Target, 2-amino-4-hydroxy-6-hydroxymethyldihydropteridine pyrophosphokinase from Bacteroidota: MTPENIRYTLGLGSNMHPRRSTLNEAIGLIESHCGEVTALSHRYISEPWGFEADSWFINQNITLCSPLPPLELLGQLQAIEHALGRRRNPSAQGYASRPIDIDILLAEERRMIHPRLHIPHPHLPERRFILLPLIDLYPEGIHPTLGLPYAQLLAQCPDTGKCERL

Starting nanobody, numbered sequentially along its chain: QVQLVESGGGLVQAGGSLRLSCAASGFTISNSDTWWYRQAPGKEREWVAAILNGGSRTWYADSVKGRFTISRDNAKNTVYLQMNSLKPEDTAVYYCNVEALIDDDNDESYWGQGTQVTVSA

In silico complex, binder last:
């Protein structure tokens, strides 16, 4: 069987300083361990959703061409999150905070529902910090299961938080 | 004081080449991540190239991939954008943007004043 590359769309977010450097490091580690990063969205500064924080998020979506199946990719992404947590807090006890969040948003037109991973990401239609950078990558894009353009999902998005392009 | 000065823009015919420079002062560019952006009249600013991770990885927007090359000369504290096979749609003001690390979150990114590139048909 010849391995088949899958085009993933990933969402990255950081609210622990240094945020931009952490995003840059995460992209480098993804390319080292997971596959070829093929496109970057613009970056957005966004208000923390659902909690108070001292720092806002910087968010970016990327595309990744990877031979890894979704659950194996998830494992590698979680290892990257953990590794960056150790670099930012070397005494990491109870690893309660992460300097980086990396989510699998899409895997081409695929649908996957698994206890550890849902594709498309269930919060995709509900978060401006996902939709805005997603539209940078796919201006004419259609959500694989909802069948709606991402621009329409953004227009009806219930998220009222601030999210502005950097 | 941090400054970025872009240079090397100008008028060139389609198919021609230009090399843009971004000279940094007030900080060491080798410890920073650098992006080239451009903005055409009436359009939003867009990134076109980046040099990240200590200079070990470069990124390009699809519209310029294969034609533009970003590089850095640490001894001269300067980042370059080599632009080959230029097209009229590459006409824009080009900006150098440097992400400098700061201990708190006034995450200043620094911008130059821009250099105009005009590509005639």
């Amino acid at each position: 069987m010849t391995p088949e590359n899958i085009r993933y769309t990933l969402g990255l977010g950081s609210n622990m300083h240094p945020r931009r450097s952490t995003l840059n490091e995460a992209i480098g580690l993804i390319e080292s361990h997971c596959g070829e990063v093929t496109a970057l969205s613009h970056r957005y500064i966004s208000e923390p959703w659902g909690f108070e924080a001292d720092s806002w998020f910087i968010n970016q979506n990327i595309t990744l061409c990877s031979p890894l199946p979704p659950l194996e990719l998830l494992g590698q992404l979680q290892a990257i999150e953990h590794a960056l947590g150790r670099r930012r807090n070397p005494s990491a006890q109870g690893y309660a905070s992460r300097p980086i969040d990396i989510d699998i948003l899409l895997a081409e037109e695929r649908r996957m529902i698994h206890p550890r991973l849902h594709i498309p990401h269930p919060h995709l239609p509900e978060r401006r910090f996902i939709l805005l950078p997603l539209i940078d990558l796919y201006p004419e894009g259609i959500h694989p299961t909802l069948g709606l353009p991402y621009a329409q999902l953004l227009a009806q998005c219930p998220d009222t938080g601030k999210c502005e392009r950097l | 004081q941090v400054q970025l000065v872009e240079s090397g823009g100008g008028l060139v015919q389609a198919g021609g080449s230009l090399r843009l420079s971004c000279a940094a002062s007030g900080f060491t560019i080798s410890n920073s991540d650098t992006w080239w952006y451009r903005q055409a009249p009436g359009k939003e600013r867009e990134w076109v190239a980046a040099i990240l991770n200590g200079g070990s990885r470069t990124w390009y927007a699809d519209s310029v991939k294969g034609r533009f090359t970003i590089s850095r000369d640490n001894a001269k504290n300067t980042v370059y954008l080599q632009m080959n096979s230029l097209k009229p749609e590459d006409t824009a003001v080009y900006y150098c943007n440097v992400e400098a690390l700061i201990d708190d979150d006034n995450d200043e990114s620094y911008w130059g004043q821009g250099t105009q590139v005009t590509v005639s048909a």

Every structure and binding change described here is a computer prediction, not an experimental observation.

## Step 1: Leu52Tyr

Do we keep or toss Leu52Tyr? Toss; predicted binding worsens. The binder's Leu52, in CDR2, rests against Asn24 on a target helix. With tyrosine, the model cannot place the binder reliably. Perhaps the longer, rigid ring lacks room here, though we have no new contacts to check that against.

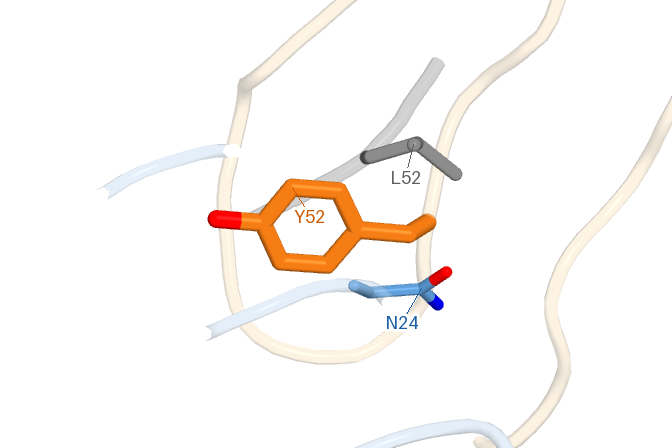
Leu52Tyr beside target Asn24, with the old side chain gray, the new one orange and target residues blue. These views use one predicted model apiece and draw its polar contacts as dashes; the discussion ignores those that don't recur across predictions.

## Step 2: Asp107Thr

Does Asp107Thr make this a better binder? No, a worse one is predicted. In CDR3, Asp107 forms a salt bridge with target Arg19, and its backbone hydrogen-bonds to target Arg20. Threonine has no charge to offer these arginines, which may be why the variant finds no convincing pose.

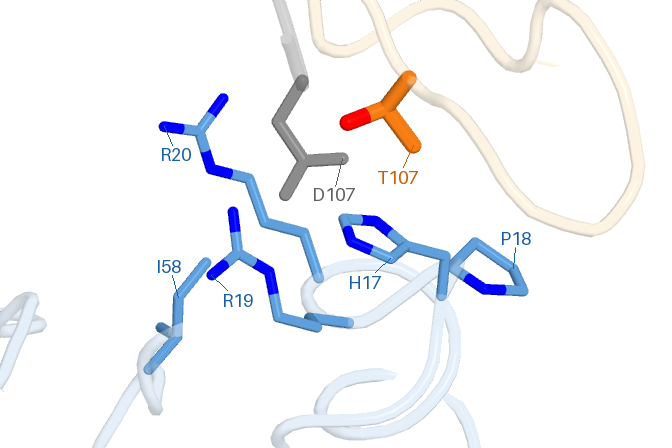
Asp107Thr laid onto the parent's pose, with target His17, Pro18, Arg19, Arg20 and Ile58.

## Step 3: Arg57Asn

What is the verdict on Arg57Asn: tighter, looser or the same? Looser, the model says. Arg57 in CDR2 lies against target Glu31 and pairs with its negative charge. Asparagine is shorter and neutral, so it cannot make that salt bridge, a plausible reason why the binder's placement becomes uncertain. The starting design remains the parent.

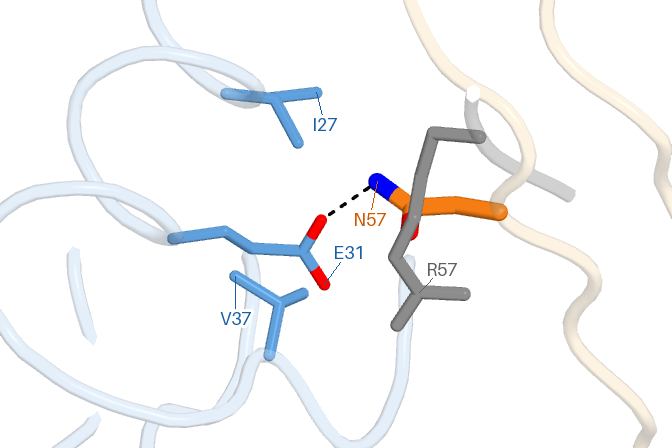
Arg57Asn with target Ile27, Glu31 and Val37.

## Step 4: Asp33Met

Might the Asp33Met variant be expected to bind more poorly? No; it should bind far better. Asp33 in CDR1 both touches and hydrogen-bonds to target Asn24. Methionine keeps the touch and gives up the bond. Elsewhere, the binder's Arg57 gains a salt bridge with target Glu36, and its Trp59 a hydrogen bond to the backbone of target Val37, while Leu52 eases off Asn24.

Holding a charge at an interface means stripping away water, so a flexible, nonpolar side chain may cost less here and let CDR2 settle better. This variant becomes the parent.

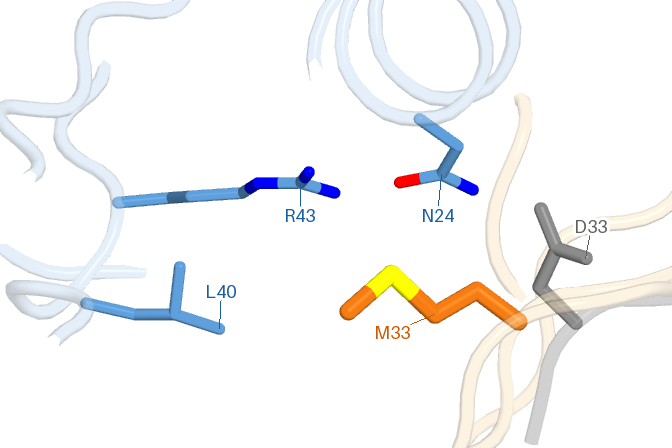
Asp33Met with target Asn24, Leu40 and Arg43.

## Step 5: Leu52Ile/Asp107Glu

Will the target be bound less tightly after Leu52Ile/Asp107Glu? Yes, less tightly, by prediction. Leu52 now only grazes target Asn24 and Gly28, and isoleucine makes no lasting contact. Asp107 has a salt bridge with target Arg20 in this parent, whereas glutamate merely brushes Arg19 and Arg20. An acid's reach may matter as well as its charge, but with two swaps we cannot assign the blame.

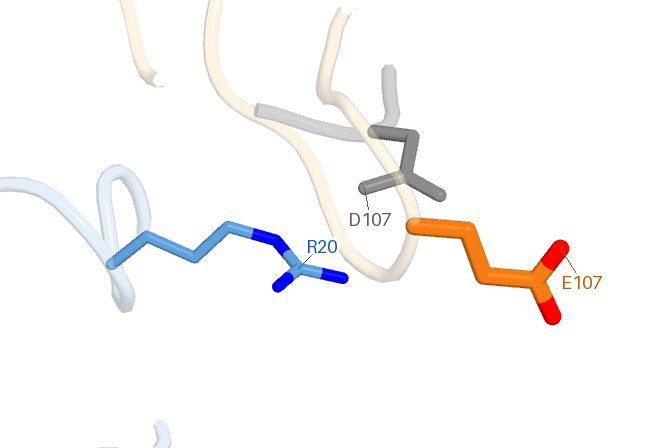
Asp107Glu beside target Arg20.

## Step 6: Trp59Val

Is Trp59Val one to keep or toss? Toss; computed binding worsens greatly. Trp59 in CDR2 covers target Ile27, Val37 and Leu40 and hydrogen-bonds to the Val37 backbone. With valine, no trustworthy pose emerges. It is probably too small to span this hydrophobic patch, and its side chain cannot donate a hydrogen bond.

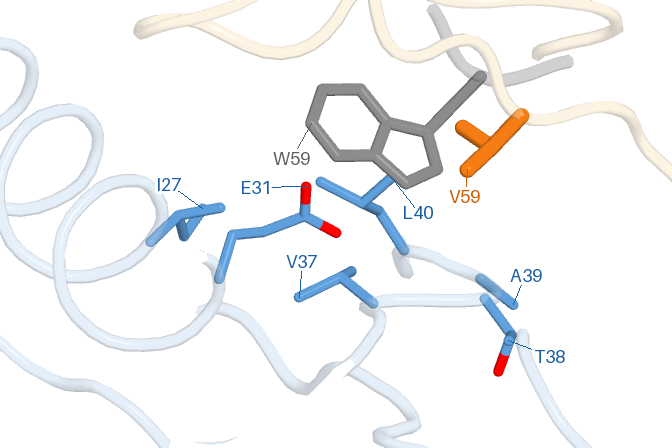
Trp59Val with target Ile27, Glu31, Val37, Thr38, Ala39 and Leu40.

## Step 7: Met33Val

Does Met33Val improve the binder? No, it is predicted to be much worse. Met33 leans on target Asn24, while the valine variant cannot be placed with confidence. Both side chains are nonpolar, so that alone is apparently not enough. Short, branched valine may lack methionine's reach and flexibility.

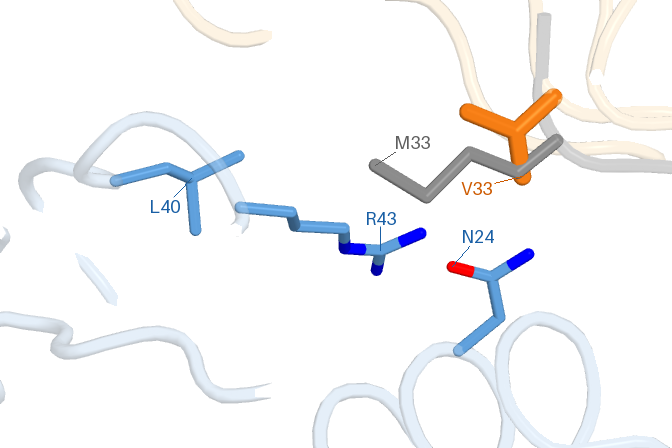
Met33Val with target Asn24, Leu40 and Arg43.

## Step 8: Asp107Thr with Met33

Tighter, looser or the same for Asp107Thr, now that Met33 is present? Much looser, in the model. The swap removes the charge that pairs with target Arg20, and again the pose is unresolved. The gain from Met33 does not seem to make this acid dispensable.

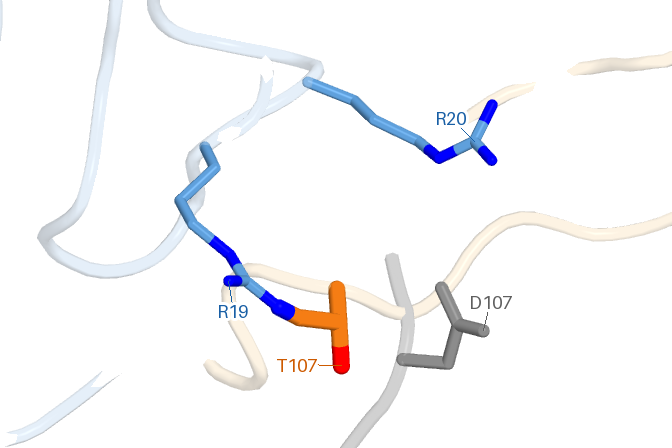
Asp107Thr with target Arg19 and Arg20.

## Step 9: Trp59Arg

Should we expect poorer binding from Trp59Arg? Yes, far poorer binding is expected, and the model settles on no clear pose. Arginine is large and can donate hydrogen bonds, as tryptophan does. But it would bring a charge to target Ile27, Val37 and Leu40, which probably prefer the broad, nonpolar ring.

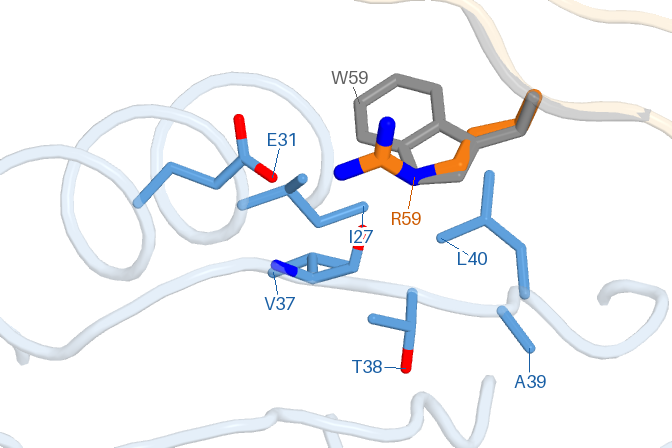
Trp59Arg laid onto the parent's pose, with target Ile27, Glu31, Val37, Thr38, Ala39 and Leu40.

## Step 10: Glu99Asp/Asn106Ser

Will Glu99Asp/Asn106Ser loosen the hold on the target? No, the predicted hold is tighter. Both swaps lie in CDR3. Glu99 lies against target Arg20, hydrogen-bonds to Asn24 and forms a salt bridge with Arg43, and aspartate does all three. Asn106 skims target His17, while serine skims Pro18.

These contacts do not explain the gain, and this step cannot credit either swap alone. Both go into the new parent.

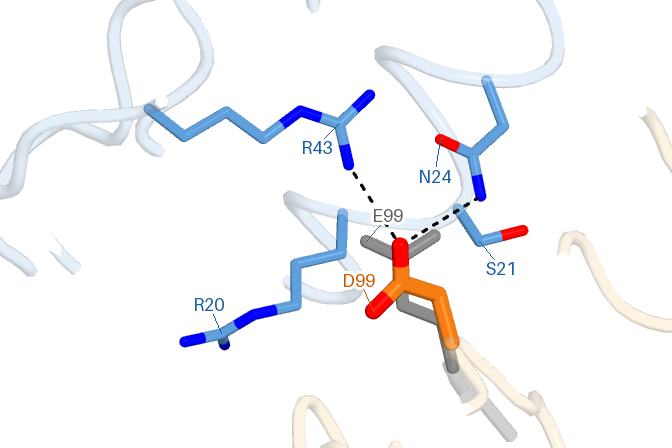
Glu99Asp with target Arg20, Ser21, Asn24 and Arg43.

## Step 11: Asp99Gln/Ser109Tyr

Keep or toss Asp99Gln/Ser109Tyr? Toss; modelled binding falls sharply. Glutamine still touches target Arg20 but loses the bonds to Asn24 and Arg43. Ser109 in CDR3 also touches Arg20, and tyrosine adds target Leu166. The binder's Trp59 and Asp105 pick up contacts with target Glu31 and His17, respectively, while Asp107 loses a hydrogen bond to the Arg20 backbone.

The extra packing seemingly cannot pay for the lost polar bonds, though either swap could be responsible.

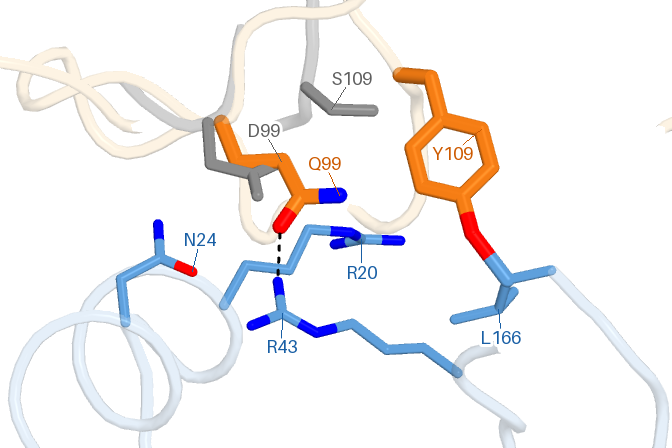
Asp99Gln/Ser109Tyr with target Arg20, Asn24, Arg43 and Leu166.

## Step 12: Asp107Thr with Asp99 and Ser106

Does Asp107Thr give a better binder in this parent? No, a far worse one is predicted. Here Asp107 nestles against target His17 and Arg19, forms salt bridges with Arg19 and Arg20, and hydrogen-bonds to both their backbones. Its own backbone bonds to Arg20 too. Threonine sustains none of this. The binder's Asp103 picks up a salt bridge with Arg20, but that appears a poor substitute for so well-fitted an acid.

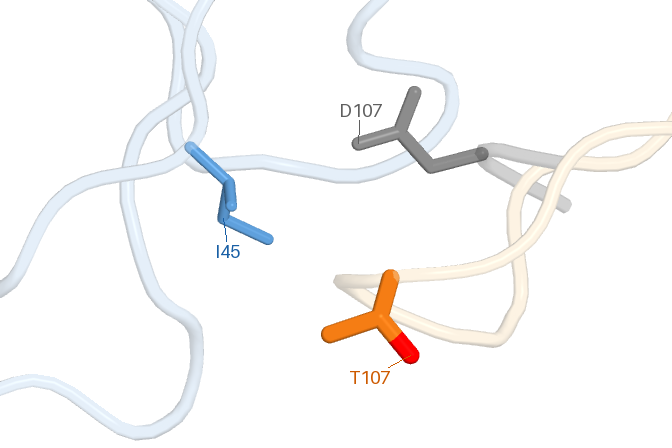
Asp107Thr, with the parent laid onto the new pose and target Ile45 drawn.

## Step 13: Asp99Asn

What verdict does Asp99Asn get: tighter, looser or the same? Far looser, by prediction, with no dependable pose. Asparagine nearly matches aspartate in shape and can still hydrogen-bond, but it is neutral. That points to the negative charge, which sits by target Arg20 and pairs with Arg43, as something this position needs.

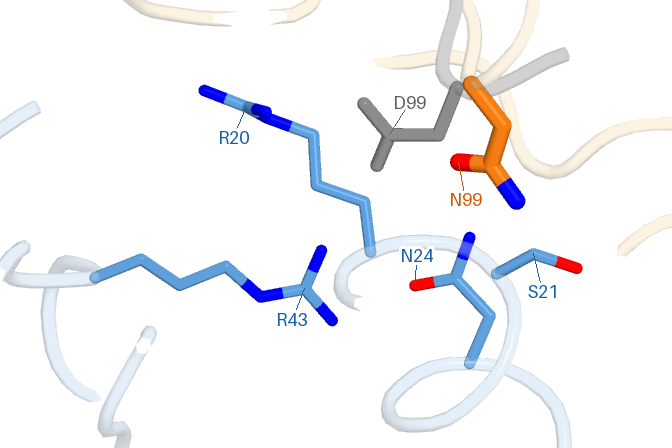
Asp99Asn laid onto the parent's pose, with target Arg20, Ser21, Asn24 and Arg43.

## Step 14: Asp99Glu/Asp107Thr

Might Asp99Glu/Asp107Thr be expected to weaken binding? Yes, it should weaken it greatly. The binder shifts on the target. Glu99 touches target Arg20 without bonding to Asn24 or Arg43, and Thr107 trades aspartate's network for a glancing contact with target Pro18. Framework Arg45 also loses its backbone hydrogen bond to target Arg165. Asp107Thr alone was very costly, so it could account for much of this.

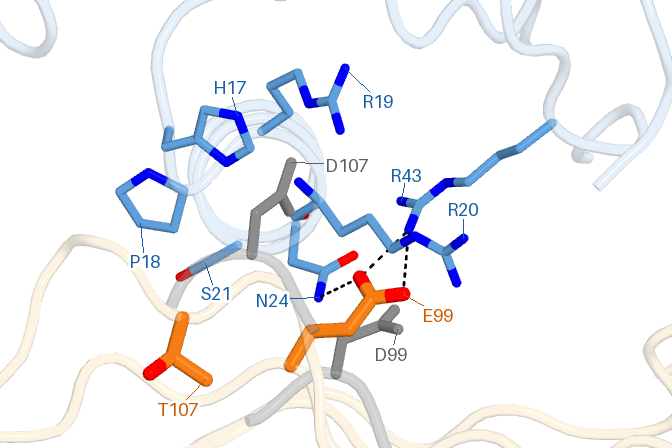
Asp99Glu/Asp107Thr with target His17, Pro18, Arg19, Arg20, Ser21, Asn24 and Arg43.

## Step 15: Trp59Leu

Will the target be held less tightly after Trp59Leu? Yes, much less tightly, the model predicts. Leucine keeps target Val37 and Leu40 and adds Thr38, but loses Ile27 and the hydrogen bond to the Val37 backbone.

Other contacts rearrange. The binder's Trp47 leaves target His42 and bonds to the Leu40 backbone, Leu52 meets target Glu31, and Asp107 loses its Arg20 salt bridge and its bond to the Arg19 backbone. Taken with valine and arginine, this suggests that tryptophan's wide ring and its NH together help seat the binder.

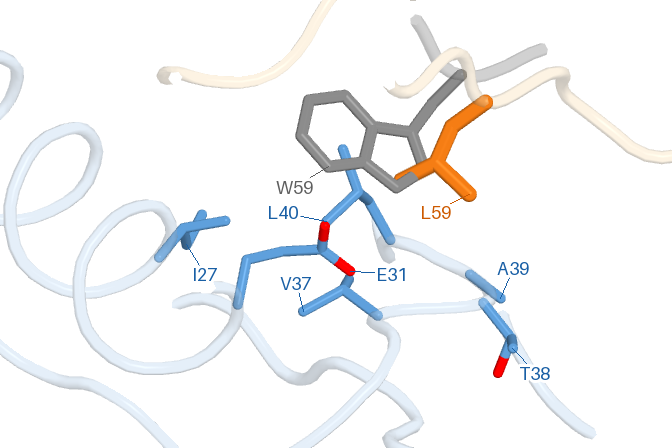
Trp59Leu with target Ile27, Glu31, Val37, Thr38, Ala39 and Leu40.

## Step 16: Met33Asn/Asp99Glu

Do we keep or toss Met33Asn/Asp99Glu? Toss; predicted binding is far worse. Both parent residues meet target Asn24, Met33 by packing and Asp99 by a hydrogen bond, and the variant has no credible pose to inspect. A short, polar residue at 33 may forfeit what methionine brought, but the longer acid could contribute too.

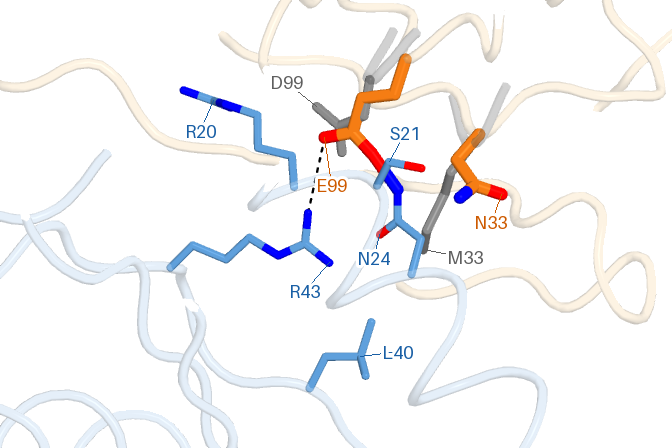
Met33Asn/Asp99Glu with target Arg20, Ser21, Asn24, Leu40 and Arg43.

## Step 17: Asp99Glu

Does Asp99Glu on its own make a better binder? No, the model makes it worse. Glutamate keeps the same contacts with target Arg20, Asn24 and Arg43, so these do not explain the loss. Perhaps the shorter aspartate makes them with less strain or less loss of freedom. Since Ser106 stays in place, we can now give Asp99 at least some credit for the gain in step 10.

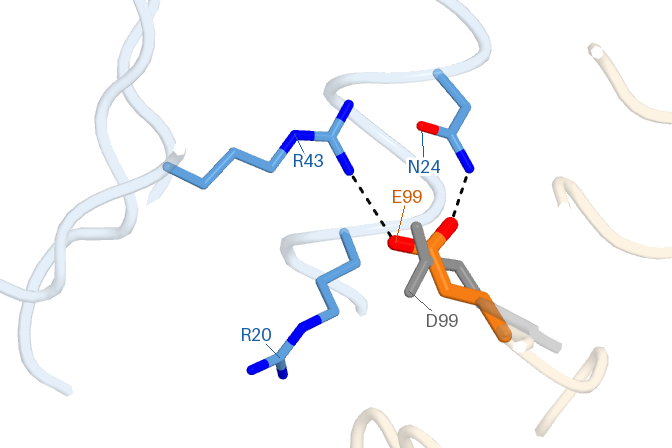
Asp99Glu with target Arg20, Asn24 and Arg43.

## Step 18: Gly55Arg

Is binding tighter, looser or the same with Gly55Arg? Tighter, by prediction. Gly55 in CDR2 has no side chain and no lasting contact with the target. Arginine reaches the target helix, lies against Gly28, and hydrogen-bonds to the Gly28 backbone and to Ser32. Its length and hydrogen-bond donors probably help by extending the interface onto unused surface. We carry this swap forward.

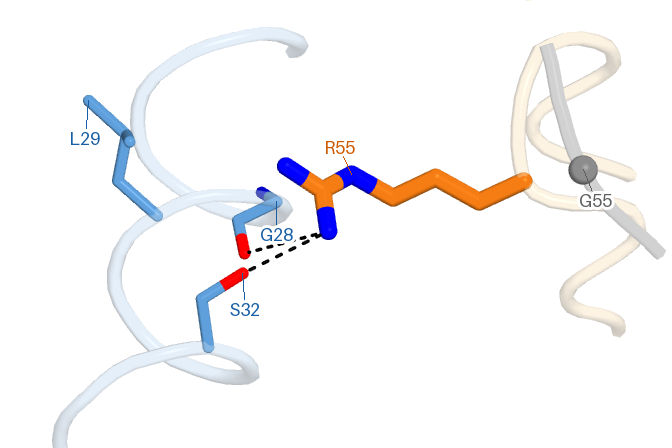
Gly55Arg with target Gly28, Leu29 and Ser32.

## What the target asks of a binder

The best design overall carries Asp33Met/Gly55Arg/Glu99Asp/Asn106Ser. It is predicted to bind far better than the starting nanobody, and its interface is modelled with confidence.

Its sequence: QVQLVESGGGLVQAGGSLRLSCAASGFTISNSMTWWYRQAPGKEREWVAAILNGRSRTWYADSVKGRFTISRDNAKNTVYLQMNSLKPEDTAVYYCNVDALIDDDSDESYWGQGTQVTVSA

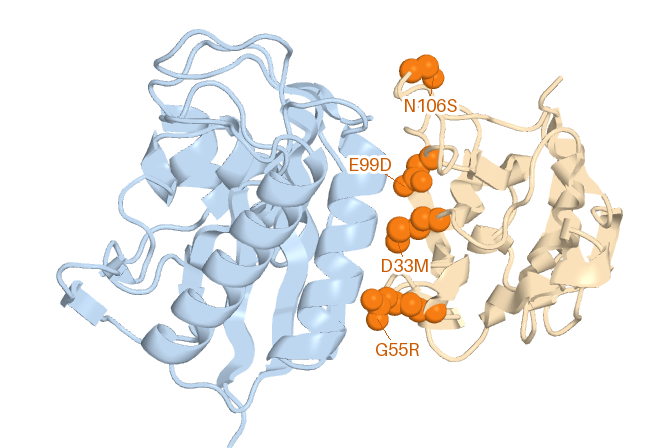
The final complex, with the target pale blue, the binder pale orange and the side chains that differ from the start as orange spheres.

In CDR3, the predictions favor short acids facing the target's arginines: Asp99 for Arg43 and nearby Asn24, and Asp107 for Arg19 and Arg20. Neutral replacements fare badly at both positions. Glutamate is second best at 99 and, tried only alongside another swap, shows no promise at 107.

In CDR1 and CDR2, they favor long, flexible Met33 against target Asn24, and Trp59 across the hydrophobic patch of target Ile27, Val37 and Leu40. Arginines suit the neighboring polar surface, with Arg55 reaching target Gly28 and Ser32, and Arg57 pairing with target Glu31 and Glu36. The predictions argue against aspartate or valine at 33, tyrosine at 52, asparagine at 57, and smaller or charged residues at 59.

The rest of the modelled interface was never varied, so its preferences are unknown. There, the binder's Trp35 and Trp47 flank target Leu40, and its Glu44 and Arg45 hold target Arg165.